# Interface substitutions in a minibinder against an Acholeplasmataceae hydrolase

The starting design was a 77-residue minibinder, modelled with its first helix lying across surface loops of the target, the beta-lactamase domain of an Acholeplasmataceae hydrolase.

Target sequence: MTIKRFTLGAVQSNCYILHINNKALVIDPGYESDLVLNYLTNHSLDVEIIYITHGHFDHIGGVNQLKTIYPNASVYAPLLDAELMDKDYGIQTIEKVMVDFYIKEADFQVLPFSQKPFRVLYVPGHSKGSTALYAQGILFSGDTLFRGSIGRTDLYLGNFDELIHSIKTSFYTLPEDTIVYPGHGFQTTINQEKKYNPFVRG

Starting design: QEVDWSDPRVLNRAYNALMDFLLARGKFAEFLARYSADPEKLVRAIRSFYDQVLARGGLNRGTFRFVDDDDFRVDLN

Predicted complex (target, then binder):
């Protein structure tokens, strides 16, 4: 299993490529990127899933490019953030994101990556529909938890108390040696953030 | 007048303002590289930004520069 990080664009969002054998899960391709495309082709990867942790522009901007190149890839996104991604009214210059499957906030949800399924965690606060992906030892936290920081909650439909609740109930209850792959910045661990995060402690 | 830096909401509002200030000046990526790995350094940077900018009403003006490994300066007009 290989996890590759690409830090993209003006706001430095992280795109992750997780691959096992030749099958790839692409998480938050926030910008069109020749580096991402070259990596996929140089490793002969079959993009099985494109996953969107939340609907902010810096996590979705490269989705349609990848879907065009990999038309058999399944695009997953959180239902409650669909309004952030919809461009039918010309809300921004971003084209409508091609989503195949919406993740709902209710019930246990599994992302069916054929090589390694992930549990989908609903973690509202940064956005209404923010999610994370968890498998044993690995958390893709999106923009909910960072190394030494947290997601901002002053944007449309953000909520500080929800974010803190989500972190404490869904992340800080995970095994402490879980590696956190955040939507911005460097990786961390649950233990590191529980002890030292200046915005939220365990 | 006195800021309660022990309040995470206060800290978060100041950091959001710093983030916007850095983004507008193309300095955010370098700031993250210097400060994001060390929570105490990050908190000190947020407080320093408050003192240099927010407390003086300087949010829409000034030039940001790094001065050493741990410090930065905002030169207000």
């Amino acid at each position: 299993m290989t996890i590759k990080r690409f830090t993209l664009g003006a706001v430095q969002s992280n795109c992750y490529i997780l691959h096992i054998n030749n099958k790839a899960l692409v998480i938050d391709p926030g910008y069109e990127s020749d580096l991402v495309l070259n990596y996929l082709t140089n490793h002969s990867l079959d993009v099985e899933i494109i996953y969107i942790t939340h609907g902010h522009f810096d996590h979705i901007g490269g989705v349609n490019q990848l879907k065009t190149i990999y038309p058999n890839a399944s695009v997953y996104a959180p239902l409650l953030d669909a309004e952030l991604m919809d461009k039918d009214y010309g809300i921004q210059t971003i084209e409508k994101v091609m989503v195949d499957f919406y993740i709902k906030e209710a019930d246990f949800q599994v992302l069916p990556f054929s090589q390694k399924p992930f549990r989908v965690l609903y973690v509202p606060g940064h956005s209404k529909g923010s999610t994370a992906l968890y498998a044993q030892g690995i958390l893709f936290s999106g923009d909910t938890l960072f190394r030494g920081s947290i997601g901002r909650t002053d944007l449309y439909l953000g909520n500080f108390d929800e974010l803190i609740h989500s972190i404490k109930t869904s992340f800080y209850t995970l095994p402490e040696d879980t590696i956190v792959y955040p939507g911005h910045g460097f990786q961390t661990t649950i233990n590191q953030e529980k002890k030292y995060n200046p915005f939220v402690r365990g | 007048q006195e800021v309660d830096w022990s309040d995470p909401r206060v800290l978060n509002r100041a950091y959001n303002a710093l983030m916007d200030f850095l983004l507008a000046r193309g300095k955010f990526a370098e700031f993250l590289a210097r400060y994001s790995a060390d929570p105490e350094k990050l908190v000190r940077a947020i407080r320093s930004f408050y003192d240099q900018v927010l407390a003086r009403g300087g949010l829409n003006r000034g030039t940001f520069r790094f001065v050493d490994d741990d410090d930065f300066r905002v030169d207000l007009n």

On helix 1, binder Pro8, Leu11, Asn12 and Tyr15 covered a hydrophobic patch formed by target Phe160, Pro198 and Phe199. Binder Arg9 and Asp20 formed salt bridges with target Asp161 and Arg152, respectively. Helix 2 met target Gln12, and helix 3 rested on target Tyr196 and Pro198.

All structures and binding changes were computed, and none was checked experimentally. Each variant was compared with the parent sequence, the best design up to that round.

## Round 1: L11A and D20L

Where L11A and D20L were made, predicted affinity fell sharply. Binder Leu11 had lain against target Pro198 and Phe199, and binder Asp20 had paired with target Arg152. The variant could not be placed reliably. Reduced hydrophobic coverage, the missing charge or both may have been responsible, and neither substitution was kept.

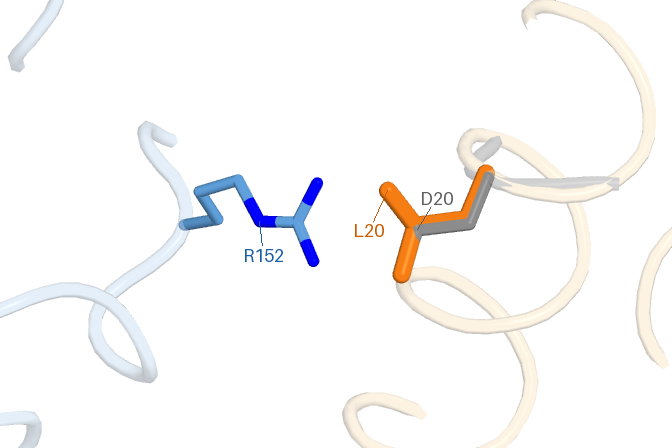
D20L overlaid on the parent pose near target Arg152, with the old side chain gray, the new one orange and the target blue. These views use one predicted model apiece and draw its polar contacts as dashes; only those that persist from model to model count as bonds in the text.

## Round 2: L11F and N12L

With L11F and N12L, the binder was predicted to rank far below the parent sequence and was discarded. Both original residues had touched target Phe199. No dependable pose emerged, but phenylalanine may have crowded the patch, while leucine removed an amide capable of hydrogen bonding.

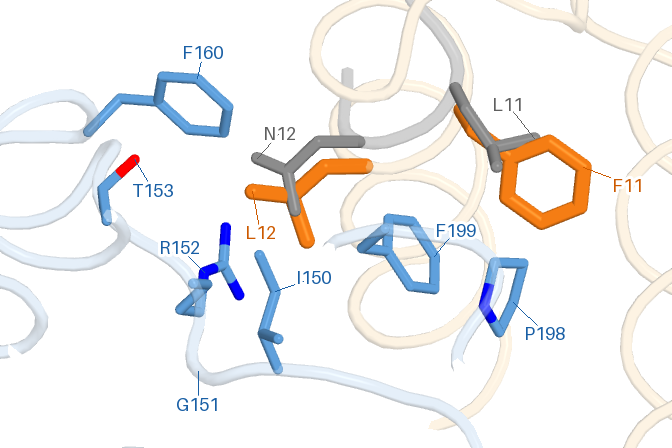
N12L and L11F with target Thr153, Phe160, Pro198 and Phe199.

## Round 3: S36Y and P39H

When S36Y and P39H were introduced, the computed verdict was impaired binding, so the parent stayed. Binder Ser36 had grazed target Arg147 and Phe186, and binder Pro39 had sat against target Tyr196 and Pro198. The new placement was uncertain; larger rings may have fitted these sites poorly.

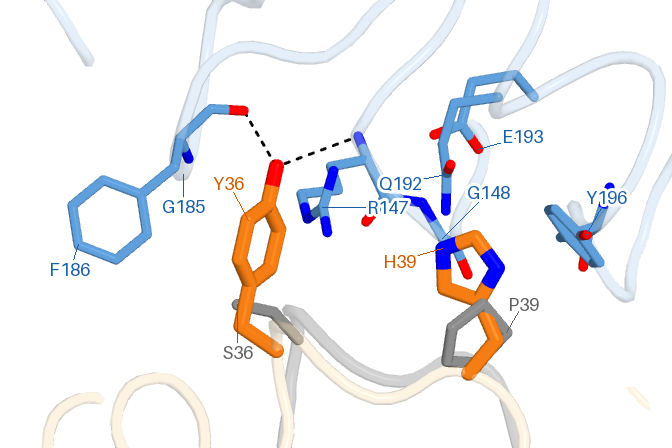
P39H and S36Y with target Arg147, Phe186 and Tyr196.

## Round 4: S36K and R73D

For S36K and R73D, the predicted direction of binding was downward, and both were dropped. Lysine at binder position 36 could have been repelled by target Arg147, although no reliable pose supported this. Binder Arg73, on strand 2, had made no consistent target contact that could explain the result.

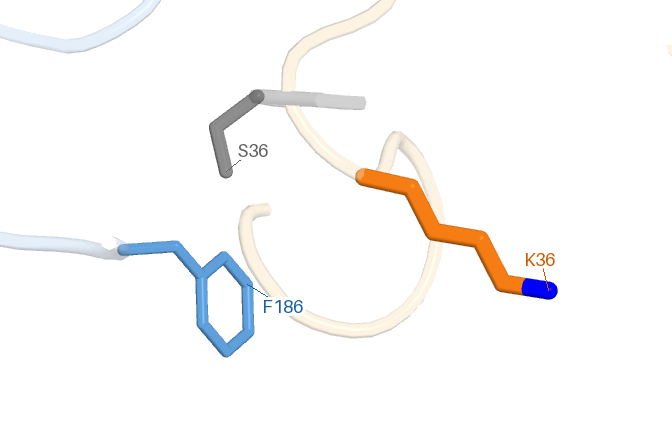
S36K overlaid on the parent pose near target Phe186.

## Round 5: L23F and V43S

The L23F and V43S variant was expected to associate far less readily than the parent sequence and was set aside. Binder Leu23 had met target Val11, and binder Val43 had met target Pro198. The pose was unresolved, but phenylalanine may have been too bulky, or serine too small and polar, for these nonpolar contacts.

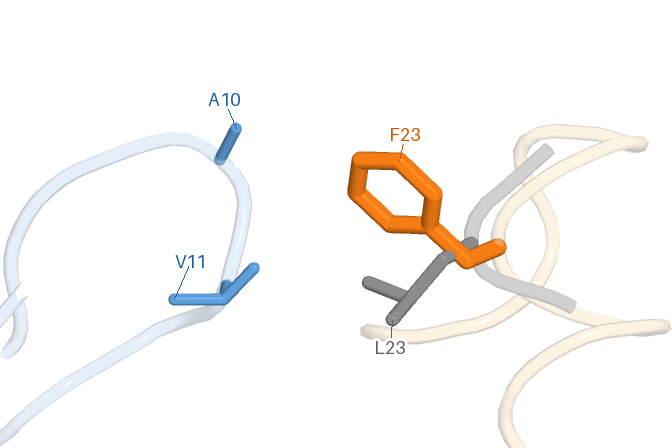
L23F with target Ala10 and Val11.

## Round 6: R9V and N16D

The R9V and N16D pair greatly underperformed the parent sequence in the predictions and was rejected. Valine could not reproduce the salt bridge from binder Arg9 to target Asp161. Binder Asn16 had hydrogen-bonded to target Asp154, which an aspartate would probably repel. Neither explanation could be checked against a trustworthy pose.

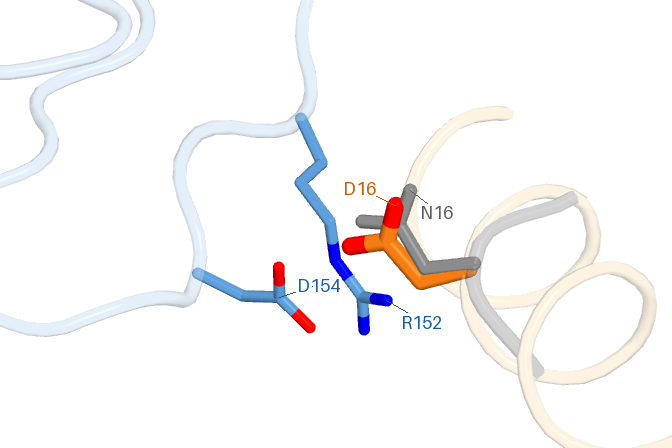
N16D overlaid on the parent pose near target Arg152 and Asp154.

## Round 7: L23M and S36F

Where L23M and S36F were made, modelled affinity dropped steeply, leaving the parent in place. Flexible methionine may have covered target Val11 less well than leucine, or phenylalanine may have lacked room where serine had brushed target Arg147 and Phe186. The variant's own contacts remained uncertain.

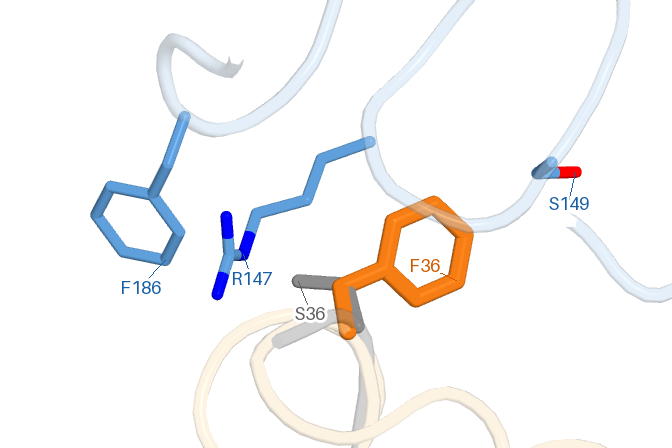
S36F with target Arg147, Ser149 and Phe186.

## Round 8: A33S and L42N

With A33S and L42N, the design ranked below the parent sequence in predicted binding and was not retained. Binder Ala33 had only skimmed target Phe186, as binder Leu42 had target Gly148 and Ser149. Such light contacts explained little, and the variant had no settled pose. The added polarity may have disturbed the binder's own helix packing.

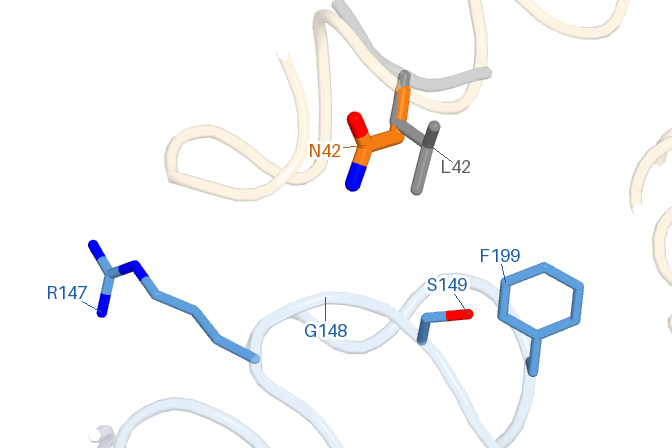
L42N with target Arg147, Gly148, Ser149 and Phe199.

## Round 9: L11I and L23I

Introducing L11I and L23I was predicted to impair binding, so both leucines stayed. Binder Leu11 had contacted target Pro198 and Phe199, and binder Leu23 target Val11. The new contacts could not be assigned. Isoleucine is similarly hydrophobic but branches nearer the backbone, suggesting that shape or helix preference mattered.

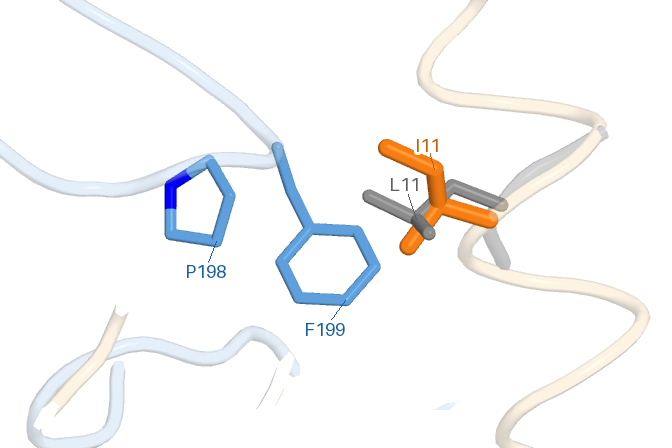
L11I with target Pro198 and Phe199.

## Round 10: L11F and L32S

For L11F and L32S, computed binding moved strongly downward, and the pair was discarded. Phenylalanine may again have crowded target Pro198 and Phe199, though the pose was unreliable. Binder Leu32 had lightly touched target Phe186, and its replacement could also have contributed.

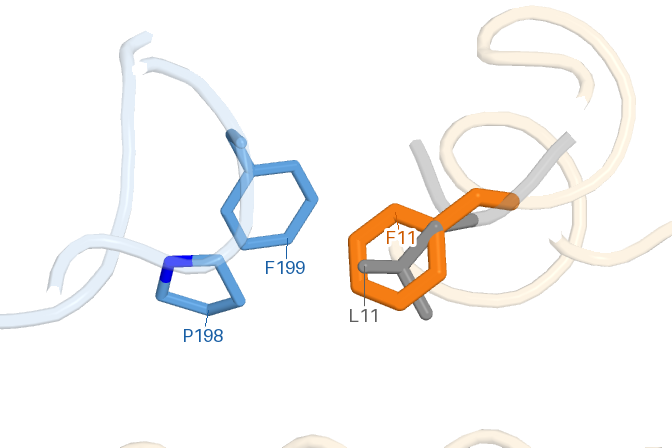
L11F overlaid on the parent pose near target Pro198 and Phe199.

## Round 11: A29Y

The A29Y variant was predicted to associate more readily than the parent sequence and replaced it. On helix 2, binder Ala29 had reached only target Gln12. Tyrosine kept that contact, extended to target Thr7 and Phe186, and hydrogen-bonded to target Arg5. Its ring and hydroxyl probably suited this mixed polar and aromatic surface.

Elsewhere, binder Tyr15 gained contact with target Ser149, and binder Ala33 settled against target Phe186. Binder Asn16 lost its hydrogen bond and packing with target Asp154, and the backbone hydrogen bond between binder Ala37 and target Arg147 disappeared.

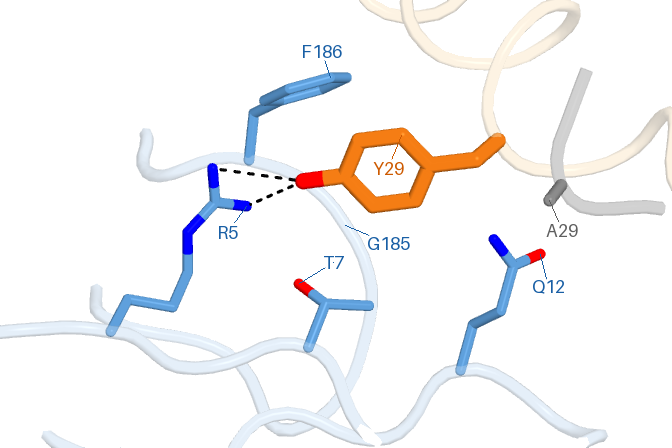
A29Y with target Arg5, Thr7, Gln12 and Phe186.

## Round 12: R9Q and Y29D

R9Q with Y29D underperformed the new parent sequence in predicted binding and was not kept. Binder Gln9 still lay against target Phe160 but lacked the salt bridge to target Asp161. Binder Asp29 scarcely reached target Gln12 and lost tyrosine's other contacts. Either loss could have accounted for the decline.

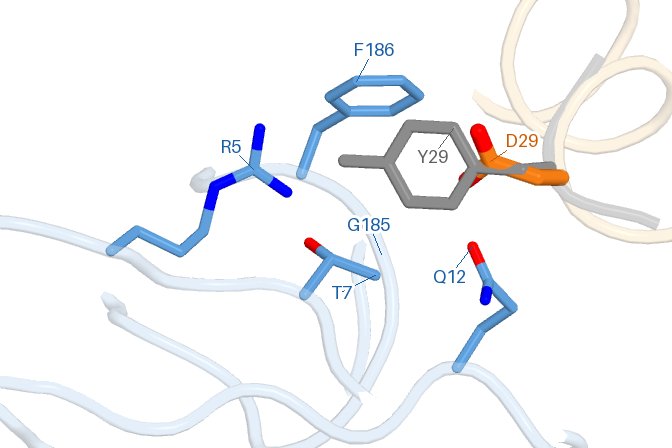
Y29D with target Arg5, Thr7, Gln12 and Phe186.

## Round 13: P8G

Where P8G was made, predicted affinity fell markedly, so proline stayed. Its ring had nestled against target Phe160 and Phe199, which glycine hardly reached. Packing was also lost between binder Asn12 and target Phe160, and between binder Met19 and target Arg152. Proline probably supplied both nonpolar surface and rigidity early in helix 1.

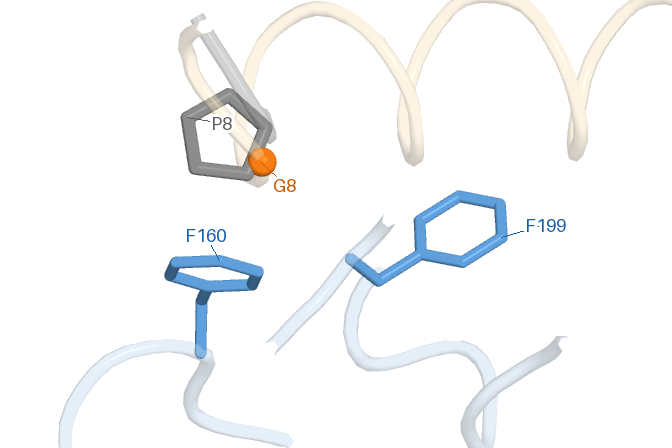
P8G with target Phe160 and Phe199.

## Round 14: Y29D and S36K

With Y29D and S36K, the binder was expected to rank far below the parent sequence and was rejected. The substitutions removed the tyrosine spanning target Arg5, Thr7, Gln12 and Phe186, and a serine that in this parent hydrogen-bonded to target Arg147. Lost contacts and charge repulsion were plausible causes, but no credible pose was obtained.

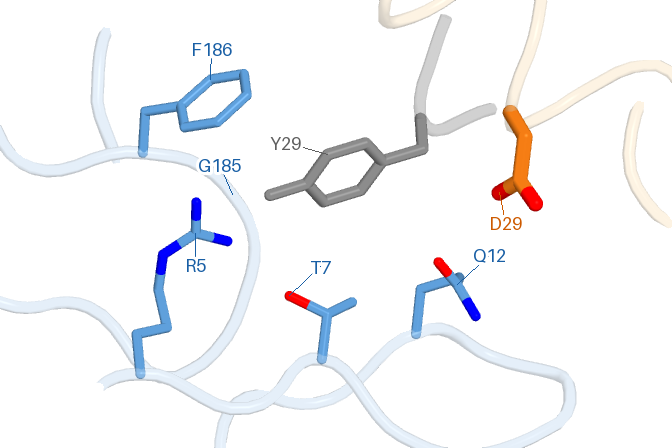
Y29D with target Arg5, Thr7, Gly185 and Phe186.

## Round 15: M19E and F28T

When M19E and F28T were introduced, the computed verdict was improved binding, and both joined A29Y in the parent sequence. Binder Met19 had lain against target Arg152, which glutamate only grazed. Threonine lost the faint contact of binder Phe28 with target Gln12, and binder Tyr29 also ceased packing there. These contacts did not explain the gain, although glutamate may have attracted target Arg152 at longer range.

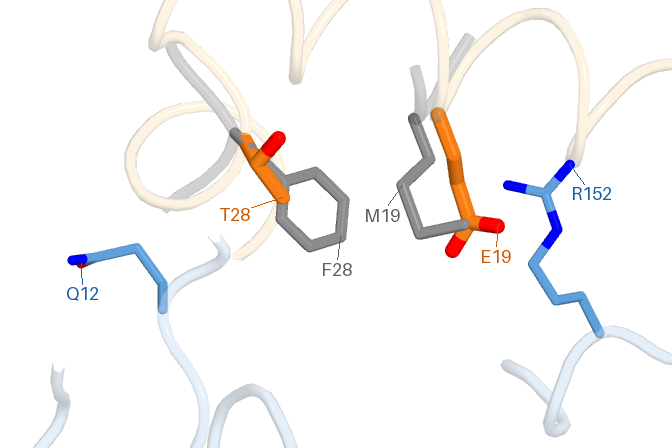
M19E and F28T with target Gln12 and Arg152.

## Round 16: N12Q and A33R

For N12Q and A33R, the predicted direction of binding was upward, and both were carried forward. Binder Gln12 kept asparagine's contacts with target Phe160 and Phe199 while adding hydrogen bonds to target Thr153 and the backbone of target Gly151. Its extra methylene probably brought the amide within reach of that loop.

Binder Arg33 rested on target Phe186, as alanine had, and binder Asn16 regained its hydrogen bond to target Asp154. Neither substitution was tested alone, so their contributions could not be separated.

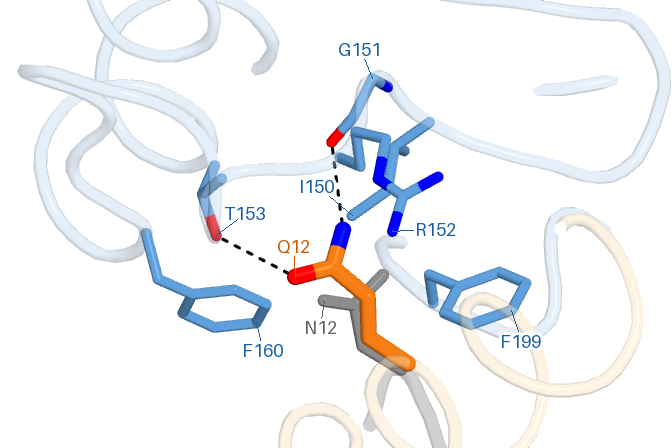
N12Q with target Gly151, Thr153, Phe160 and Phe199.

## Round 17: P8F and R9M

P8F with R9M was predicted to underperform the parent sequence by a wide margin and was discarded. Phenylalanine may have overfilled proline's site against target Phe160 and Phe199, and methionine lacked arginine's charge for pairing with target Asp161. The variant's placement was too uncertain to distinguish these effects.

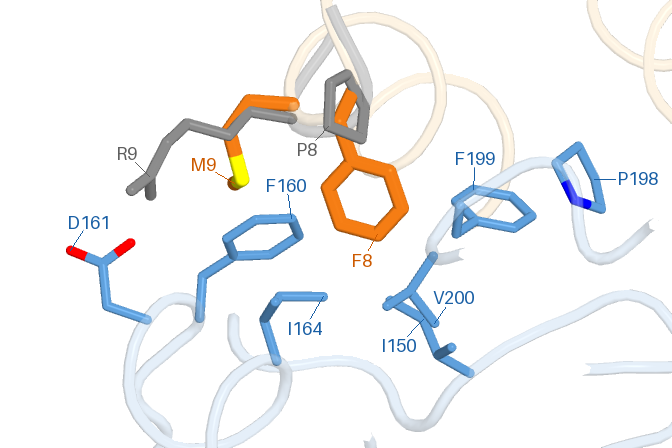
P8F and R9M overlaid on the parent pose near target Phe160, Asp161 and Phe199.

## Final design: N12Q, M19E, F28T, A29Y and A33R

The best design came from round 16. Its predicted binding was far better than that of the starting design, and its interface was modelled with confidence.

Final sequence: QEVDWSDPRVLQRAYNALEDFLLARGKTYEFLRRYSADPEKLVRAIRSFYDQVLARGGLNRGTFRFVDDDDFRVDLN

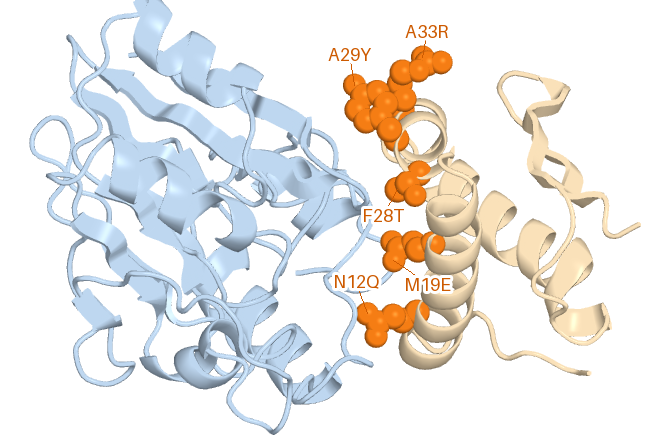
The final complex, with the target pale blue, the binder pale orange and the side chains that differ from the start as orange spheres.

## What the predictions favored

Helix 1 carried much of the interface. The predictions favored compact Pro8 and Leu11 on the binder against the target's Phe160, Pro198 and Phe199 patch, alongside binder Tyr15, which was never varied. The preferred design had glutamine at binder position 12, where it could both cover the patch and hydrogen-bond to the adjoining loop. Complementary polar residues lay nearby: binder Arg9, Asn16 and Asp20 faced target Asp161, Asp154 and Arg152, respectively.

On helix 2, the predictions favored tyrosine at binder position 29. Its contacts with target Thr7 and Phe186 persisted in the final model, whereas its hydrogen bond to target Arg5 did not. Binder Leu32 and Arg33 also covered target Phe186, and binder Leu23, Pro39, Leu42 and Val43 supplied further nonpolar contacts. Binder Glu19 and Thr28 were favored together, without a clear structural reason.

Glycine at binder position 8 was clearly disfavored. The other cautions rested on paired substitutions and were less certain: removing the salt bridges, placing an acid at binder position 16 or 29, reshaping binder Leu11 or Leu23, making the helix 3 contacts polar, or replacing the small binder Ser36 with a bulky or positive residue beside target Arg147.